Side chain changes in a minibinder against a Cannabis sativa protein

The chemical problem at this site is how to cover a mixed surface. The target, a reverse transcriptase zinc-binding domain-containing protein from Cannabis sativa, presents helices and loops where tryptophans and aliphatic side chains lie among lysines, arginines and amides. A binder has to shield nonpolar atoms from water without leaving polar ones buried and unpaired. Here the binder is a three-helix miniprotein of 63 residues.

Target sequence: MFSNPQARKPWSKEVWARLNTPKHSVIFWLTMLNRLKKKDRLMKMGIKVQETCCLCDEYKENIQHLFFECKTTSHWPDEIKSWLGWKAKATNMQQLVRWIEKAKVSKFKKQVFSAAVAAIVYSSWKARNQLIWQQEQINQRQVVCDIKWSLRTRINVVLPKKISNVDREWFFAL

Starting binder: MLTLEEKLKIVEELAVKIEEAIERGERNGRSKEGYKEYMALMEELFKHFTFEDMVEYIEELNQ

This is the structural model for those sequences.
């Protein structure tokens, strides 16, 4: 008997949800694997690394921090959840993904929530990289607006053929 | 034409290179050459995924 541990992860359905923008899923996947870098390996090679988040200067940078704790970026999930009417209270990504999987909402809403998480993860990672390379100040309102626009645009393009009238009215009111 | 597995391996290798470029920019200062390297790696990363690749991968994971 042979199994591939990489073939199925508890979060795979959400990371690769059909309504996600493809590049958001790729970055979300790499973030969930926590394989973008390992600071301890770089330090052993004599490469000095910054221990703190470049966006807020307080805590170790990782997806947990950027999504749930960072003073600069953690309000983006809250604003997007409020916009979607999404009331999940999660303090880490594992809890959030588990919430989506087990939620008593339609498949369509679960897919929209997954697409939203992927968009926020991508936007947080992109903002961090742009700050490092370009010292560009983060326009907080613009980031939230871009996430909303990208979600509406993507989901309209790949909209499932059969969704309930309730889900249709909900989505098109956004 | 590359298989899905071959594409995923290339993406993981590119992700490592992207993080190395980011670390160099953070530690050694920003440069036009560093930024161009970062941007080229980003373009290469996303070249390996189409909508069809995603659908195939999702279906494999849900079996």
């Amino acid at each position: 008997m042979f199994s591939n541990p990489q073939a199925r992860k508890p979060w795979s359905k959400e990371v690769w949800a059909r309504l996600n923008t493809p590049k958001h899923s790729v970055i979300f996947w790499l973030t969930m694997l926590n394989r973008l870098k390992k600071k301890d390996r770089l330090m052993k090679m004599g490469i000095k690394v910054q221990e703190t988040c470049c966006l807020c200067d307080e805590y170790k940078e990782n997806i947990q921090h950027l999504f749930f704790e960072c003073k600069t970026t953690s309000h983006w999930p809250d604003e997007i959840k409020s916009w979607l009417g999404w009331k999940a209270k999660a303090t880490n990504m594992q809890q959030l993904v588990r919430w989506i999987e087990k939620a008593k909402v339609s498949k369509f809403k679960k897919q929209v929530f997954s697409a939203a998480v992927a968009a926020i993860v991508y936007s947080s990672w992109k903002a961090r990289n742009q700050l490092i390379w370009q010292q560009e100040q983060i326009n907080q309102r613009q980031v939230v607006c871009d996430i909303k626009w990208s979600l509406r645009t993507r989901i309209n393009v790949v909209l499932p053929k059969k969704i309930s009238n309730v889900d249709r009215e909900w989505f098109f009111a956004l | 034409m590359l298989t899905l597995e071959e594409k995923l391996k290339i993406v993981e290798e590119l992700a490592v290179k992207i993080e190395e470029a980011i670390e160099r920019g953070e530690r050694n200062g920003r440069s036009k050459e560093g930024y161009k390297e970062y941007m080229a790696l980003m373009e290469e990363l996303f070249k390996h995924f189409t909508f069809e690749d995603m659908v195939e991968y999702i279906e494999e994971l849900n079996q």

All structures here are computed, as is every verdict on whether a change strengthens, weakens or maintains binding; nothing is measured. Each round is compared with the baseline, the best design up to that point. Binder residues go by position, while names such as W125 always belong to the target.

1. Three changes come together: M to W at position 42, F to Y at position 51 and I to E at position 58. The variant is predicted to bind far better. On helix 2, the methionine at 42 reaches only target W125, whereas the tryptophan also meets I27, L30 and M45. On helix 3, position 51 gives up R18 and R154 for a light touch on W16, while the glutamate at 58 stays against W16 and hydrogen bonds to it and to S12. A broad indole filling a nonpolar hollow is an attractive explanation, but the binder also moves, and no change is isolated. All three enter the baseline.

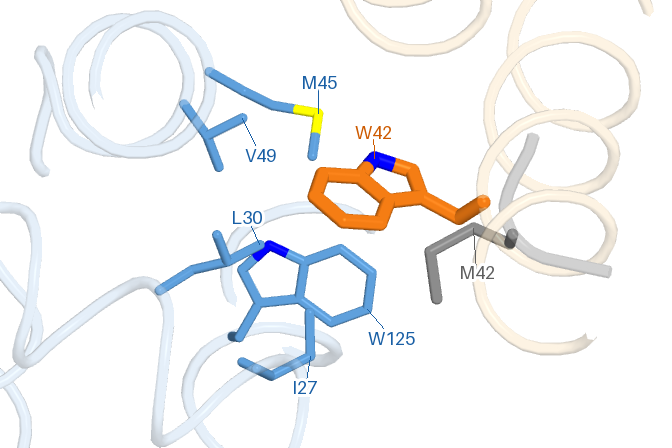
M to W at position 42 with target I27, L30, M45 and W125, showing the old side chain in gray, the new in orange and target residues in blue. In every panel, a dashed line is a polar contact in that particular model; some don't hold up in repeat predictions, and the text doesn't count them.

2. With F to E at position 46, computed binding goes down sharply. The phenylalanine, a turn along helix 2 from the tryptophan, lies against target K23, V26, I27, Y122 and W125. Glutamate keeps K23 and hydrogen bonds to Y122, but the rest is lost and the binder settles differently. That bond probably cannot repay the cost of putting a charge in a largely nonpolar patch. The phenylalanine stays.

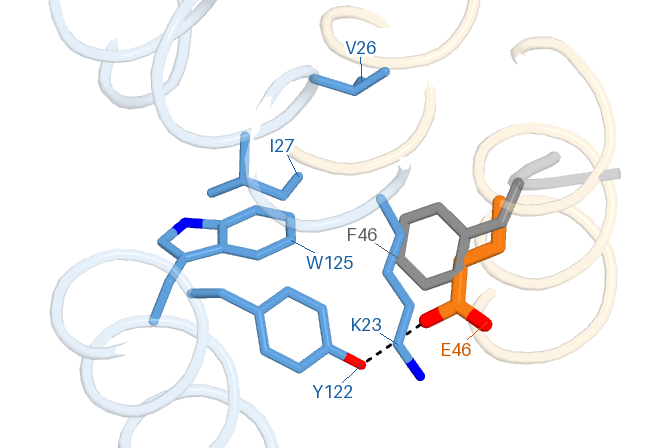
F to E at position 46, among target K23, V26, I27, Y122 and W125.

3. Y to H at position 35 is disfavored by the calculation. Early in helix 2, the tyrosine spans target N129, Q130, W133 and Q134. Histidine holds W133 and Q134, adding a hydrogen bond to the latter, but falls short of N129 and Q130. The larger ring's coverage seems worth more than the new bond, and tyrosine is retained.

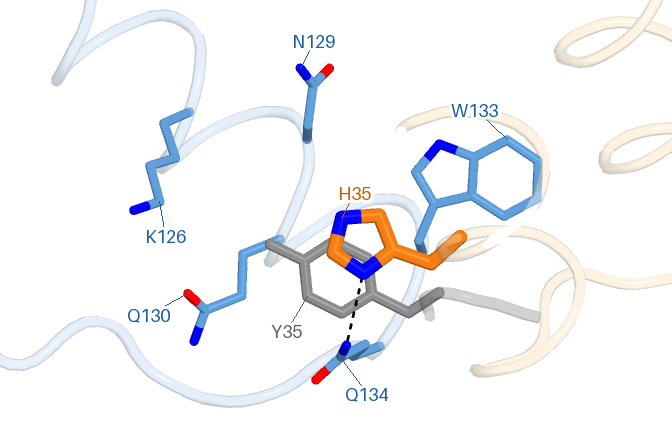
Y to H at position 35, beside target N129, Q130, W133 and Q134.

4. E to M at position 58 leaves computed binding about the same. Methionine still rests on target W16 but gives up the hydrogen bonds to S12 and W16, and the salt bridge from binder position 12 to target R41 also goes. These polar interactions may bring little net gain, as is common where water competes for them. The baseline keeps its glutamate.

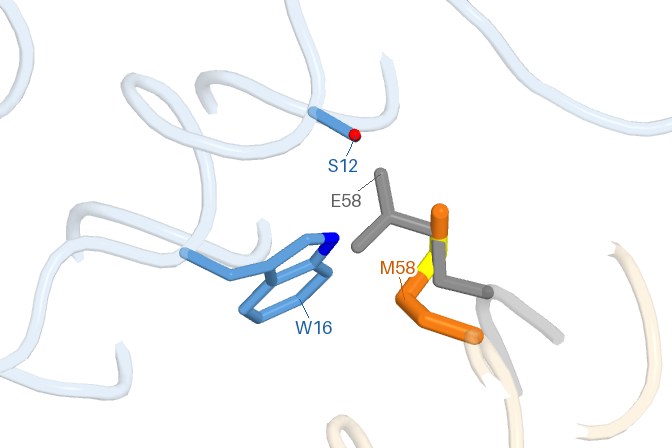
E to M at position 58 near target S12 and W16, with the old binder superposed on the new pose.

5. A to M at position 21 is computed to be roughly neutral. This helix 1 alanine only grazes target W133, and the longer methionine does no more. Extra nonpolar bulk presumably earns nothing unless it covers more of the target. The change is not kept.

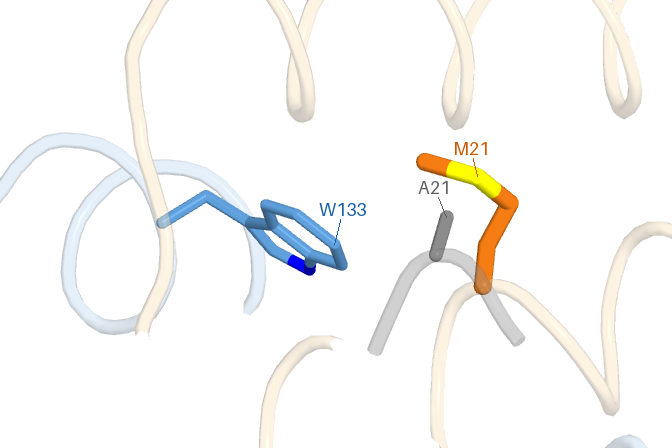
A to M at position 21, with target W133.

6. This round combines E to L at position 12, I to E at position 22 and F to K at position 46, and is predicted to bind far worse. In the baseline, position 12 on helix 1 pairs with target R41, position 22 brushes W133, and position 46 occupies the patch around V26 and I27. The variant cannot be placed reliably, so its contacts are unknown. A charge at 46 is a natural suspect after round 2, though the other changes may contribute. None is adopted.

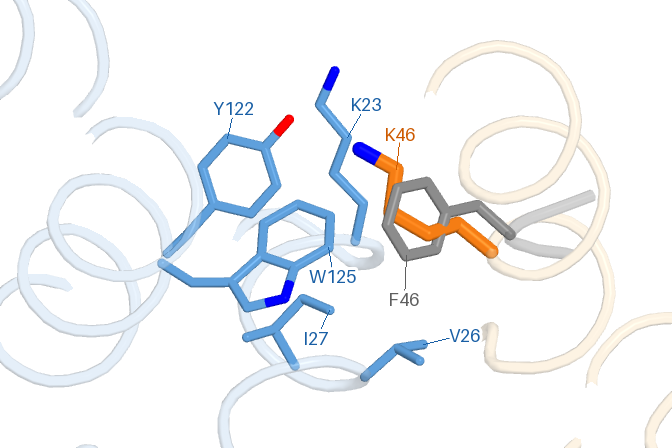
F to K at position 46 with target K23, V26, I27, Y122 and W125, the variant superposed on the baseline pose.

7. Computed binding goes down with M to Q at position 39. The methionine on helix 2 leans on target W125, while the glutamine finds no lasting partner. The binder shifts, and position 35 loses N129. Since the two side chains are similar in length, polarity is the likely problem: an amide gives up water less readily than a thioether to lie on an indole. Methionine remains.

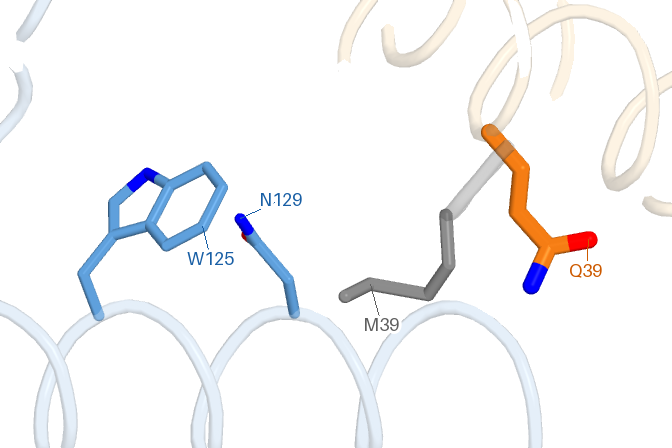
M to Q at position 39, near target W125 and N129.

8. Y to P at position 51 makes little difference to predicted binding. The tyrosine hardly reaches target W16, and the proline sits against it in a shifted pose. Proline is often tolerated at the start of a helix, which is where this one falls in helix 3. The tyrosine ring appears to contribute little in this baseline, but with no gain from replacing it, it stays.

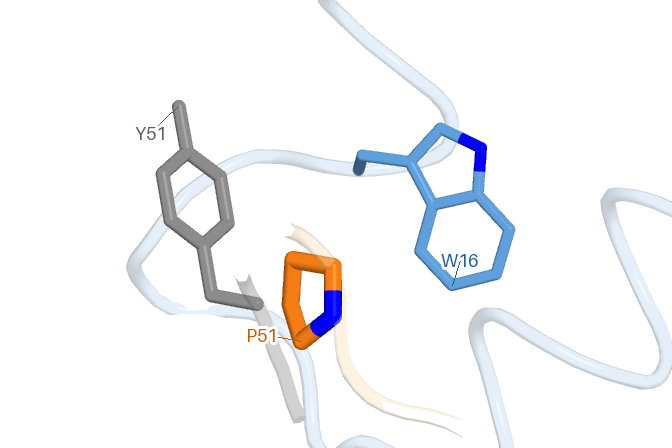
Y to P at position 51, next to target W16.

9. Y to A at position 35 is computed to be strongly unfavorable. Alanine retains target W133 but loses N129, Q130 and Q134, and as the binder moves, helix 1 gives up contacts with R41 and M45. Tyrosine, histidine and alanine thus rank in order of size, suggesting that a broad ring helps hold this end of the interface in place. The baseline stands.

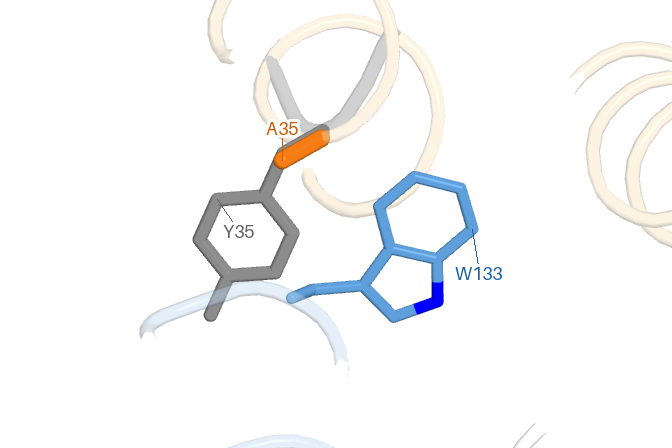
Y to A at position 35 beside target W133, with the old binder superposed on the new pose.

10. Together, E to Q at position 43, L to F at position 45 and E to H at position 58 leave predicted binding essentially level. Position 43 loses its salt bridge to target K23, position 45 trades M45 for V26, and the histidine at 58 touches W16 without the glutamate's hydrogen bonds. The pose also changes. Each effect may be small, or gains may cancel losses; the set is not carried forward.

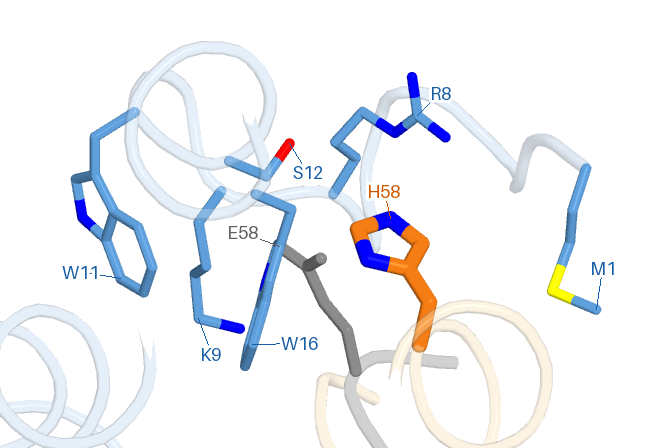
E to H at position 58, with target residues including R8, S12 and W16.

11. Q to V at position 63 is neither favored nor disfavored by the calculation. The binder's C-terminal glutamine has no persistent contact, while the valine hydrogen bonds to target K38 through its backbone. That bond makes no use of the new side chain, and a chain end may be too mobile to profit from it. Glutamine is kept.

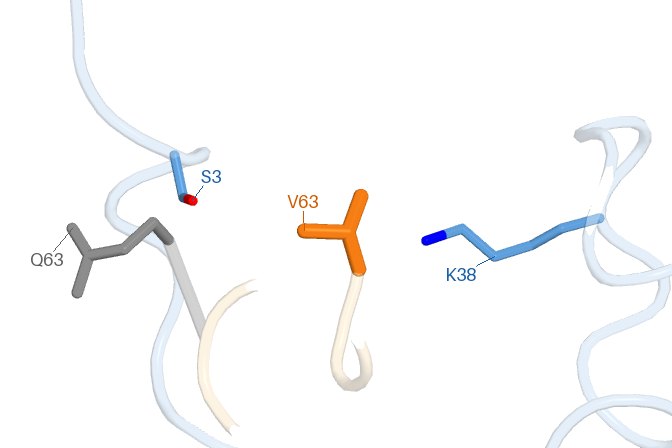
Q to V at position 63 with target S3 and K38, the old binder superposed on the new pose.

12. With R to F at position 30, the design is predicted to bind better. From the loop between helices 1 and 2, both side chains contact target I132 and W133, so the partners alone do not explain the gain. Plausibly a phenyl ring suits these nonpolar neighbors better than a charged guanidinium. The gain comes despite loss of the salt bridge between position 12 and target R41, and phenylalanine joins the baseline.

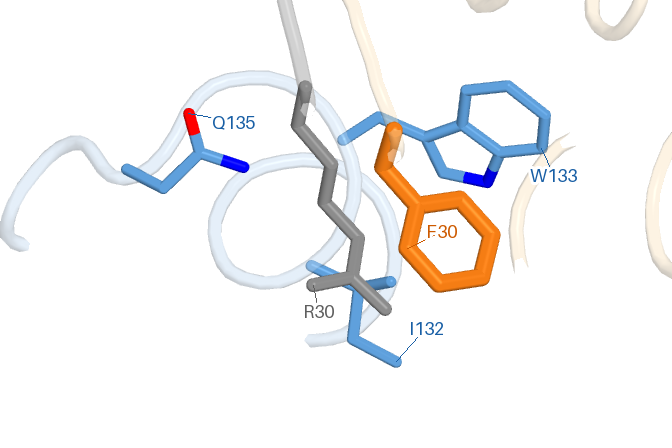
R to F at position 30, beside target I132, W133 and Q135.

13. L to K at position 45 is computed to be unfavorable. The leucine on helix 2 only skims target V26 and M45. Lysine makes fuller contact with M45, but the binder repositions, breaking the hydrogen bond from position 38 to target N129 and separating position 46 from K23. A charge here may disturb the seating of the whole helix, which would fit the tolerance of phenylalanine in round 10. Leucine stays.

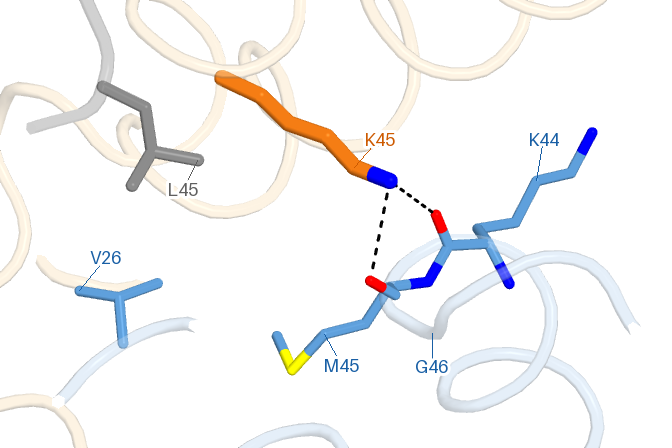
L to K at position 45, near target V26, K44, M45 and G46.

14. The changes are F to R at position 30, W to Q at position 42 and F to L at position 49, and computed binding goes down. Arginine keeps target I132 and W133, adding Q135 and a hydrogen bond to the I132 backbone. Glutamine at 42 holds W125 but loses I27, L30 and M45, while leucine in the loop at 49 touches W16 as well as V26. The pose shifts too. Round 12 suggests that the arginine costs something, and losing the indole probably does as well, but their shares cannot be separated. The baseline is unchanged.

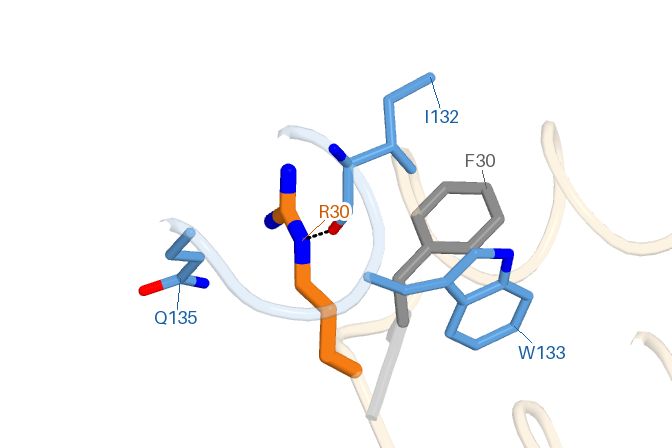
F to R at position 30, with target I132, W133 and Q135.

15. A variant with L to F at position 4, E to D at position 23 and F to I at position 30 is predicted to bind worse. On helix 1, positions 4 and 23 start without stable partners; in the altered pose, the phenylalanine reaches target F2 and W16 and the aspartate just meets L42. Isoleucine at 30 keeps W133 but loses I132, and position 42 loses M45. These losses may outweigh the new contacts, although no single change can be blamed. All three are set aside.

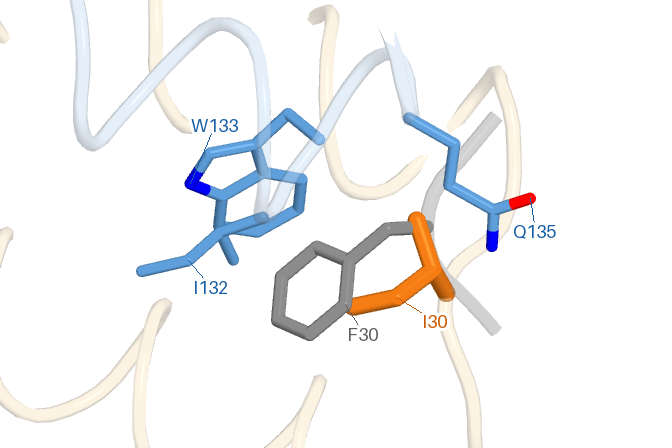
F to I at position 30, near target I132, W133 and Q135.

16. K to I at position 32, G to I at position 34 and Y to L at position 35 are, as a set, strongly disfavored by the calculation. In the baseline, positions 32 and 34 at the start of helix 2 lie at the fringe of target W133, while the tyrosine covers N129, W133 and Q134. No dependable arrangement emerges for the variant. Removal of the ring fits rounds 3 and 9, but a branched side chain replacing glycine could also crowd the site. None of these changes is retained.

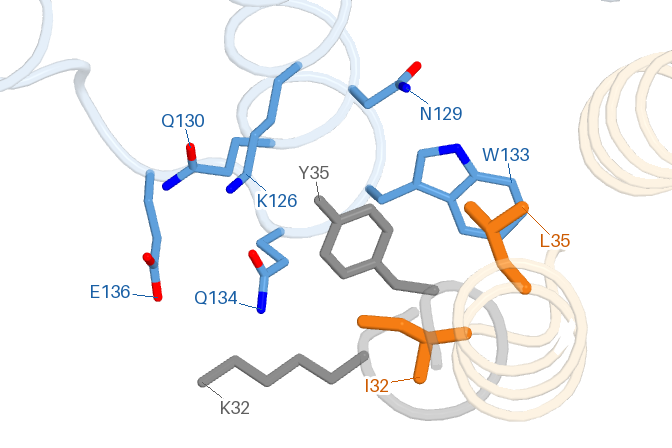
Y to L at position 35 and K to I at position 32 near target N129, Q130, W133 and Q134, the variant superposed on the baseline pose.

17. After E to Q at position 58, computed binding holds about steady. In this baseline the glutamate makes only glancing contact with target W16, and the glutamine rests against it. As in round 4, the negative charge appears dispensable. Glutamate remains, since the amide offers no advantage.

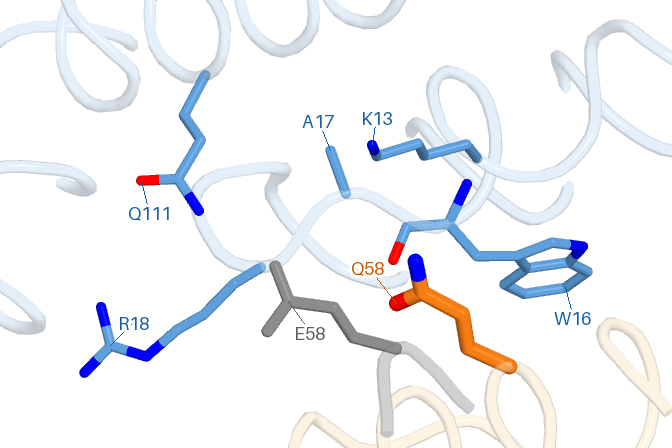
E to Q at position 58, among target K13, W16, R18 and Q111.

18. F to K at position 46, now made alone, is predicted to bind far worse. The baseline ring contacts target K23, V26, I27 and Y122, whereas the lysine variant has no trustworthy placement. With both glutamate and lysine heavily penalized, the inference is that this patch needs nonpolar cover and accepts neither charge. Phenylalanine is kept.

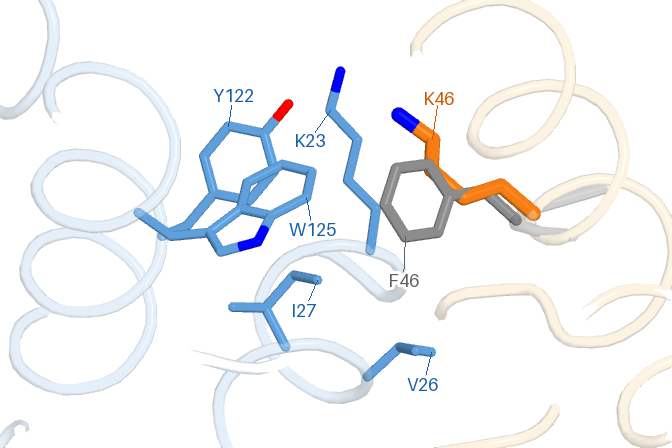
F to K at position 46, superposed on the baseline pose beside target K23, V26, I27, Y122 and W125.

19. With L to Y at position 4, computed binding goes up. The leucine near the start of helix 1 has no regular partner, but tyrosine lies against target M1, N4 and A7. Helix 3 gains too: position 57 meets F2, position 60 hydrogen bonds to the M1 backbone, and position 51 reaches R154. A ring with a polar tip may suit the target's partly polar N-terminal segment and help settle it against the binder. The tyrosine is carried forward.

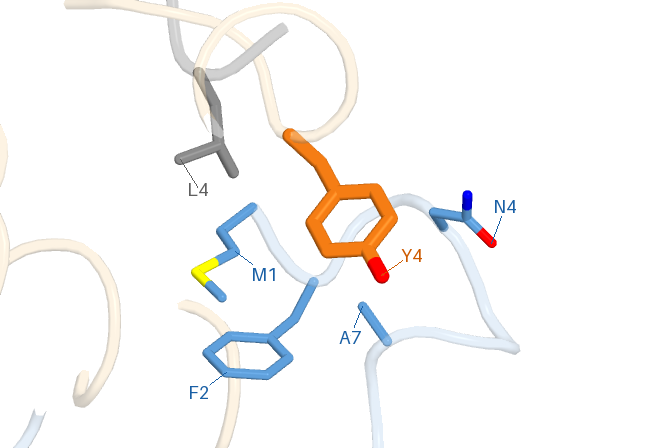
L to Y at position 4, with target M1, F2, N4 and A7.

The best design overall is that of round 19, which has a confidently modelled interface and is predicted to bind far better than the start. It carries L to Y at position 4, R to F at position 30, M to W at position 42, F to Y at position 51 and I to E at position 58.

Final binder: MLTYEEKLKIVEELAVKIEEAIERGERNGFSKEGYKEYMALWEELFKHFTYEDMVEYEEELNQ

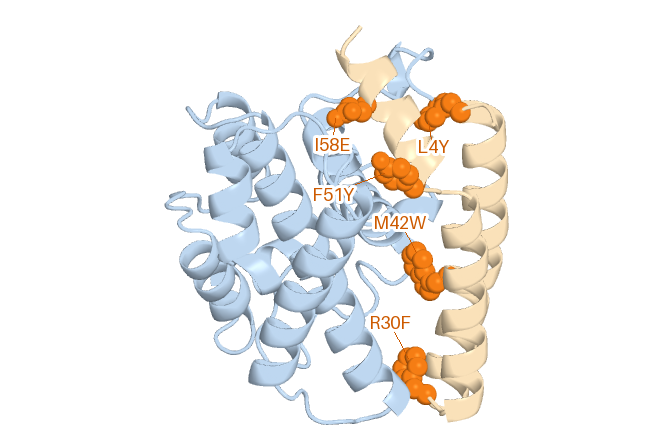
The whole final complex, with the target in pale blue, the binder in pale orange and side chains that differ from the start as orange spheres.

For this target, the predictions favor a row of large aromatic and nonpolar side chains along binder helix 2. The clearest cases are phenylalanine at 46, against target V26, I27 and Y122, and tyrosine at 35, across N129, W133 and Q134. Between them, methionine at 39 and tryptophan at 42 share W125, although the tryptophan is only tested alongside other changes. Beyond that helix, the calculation prefers phenylalanine at 30 against I132 and W133, and tyrosine at 4 against the target's N-terminus.

Positions 21, 51, 58 and 63 tolerate the alternatives tried with little predicted effect. The predictions argue against a charge at 45 or 46, a polar amide at 39 and a smaller side chain at 35. At 35 and 46 in particular, they favor keeping a broad ring on the target over trading it for a new hydrogen bond.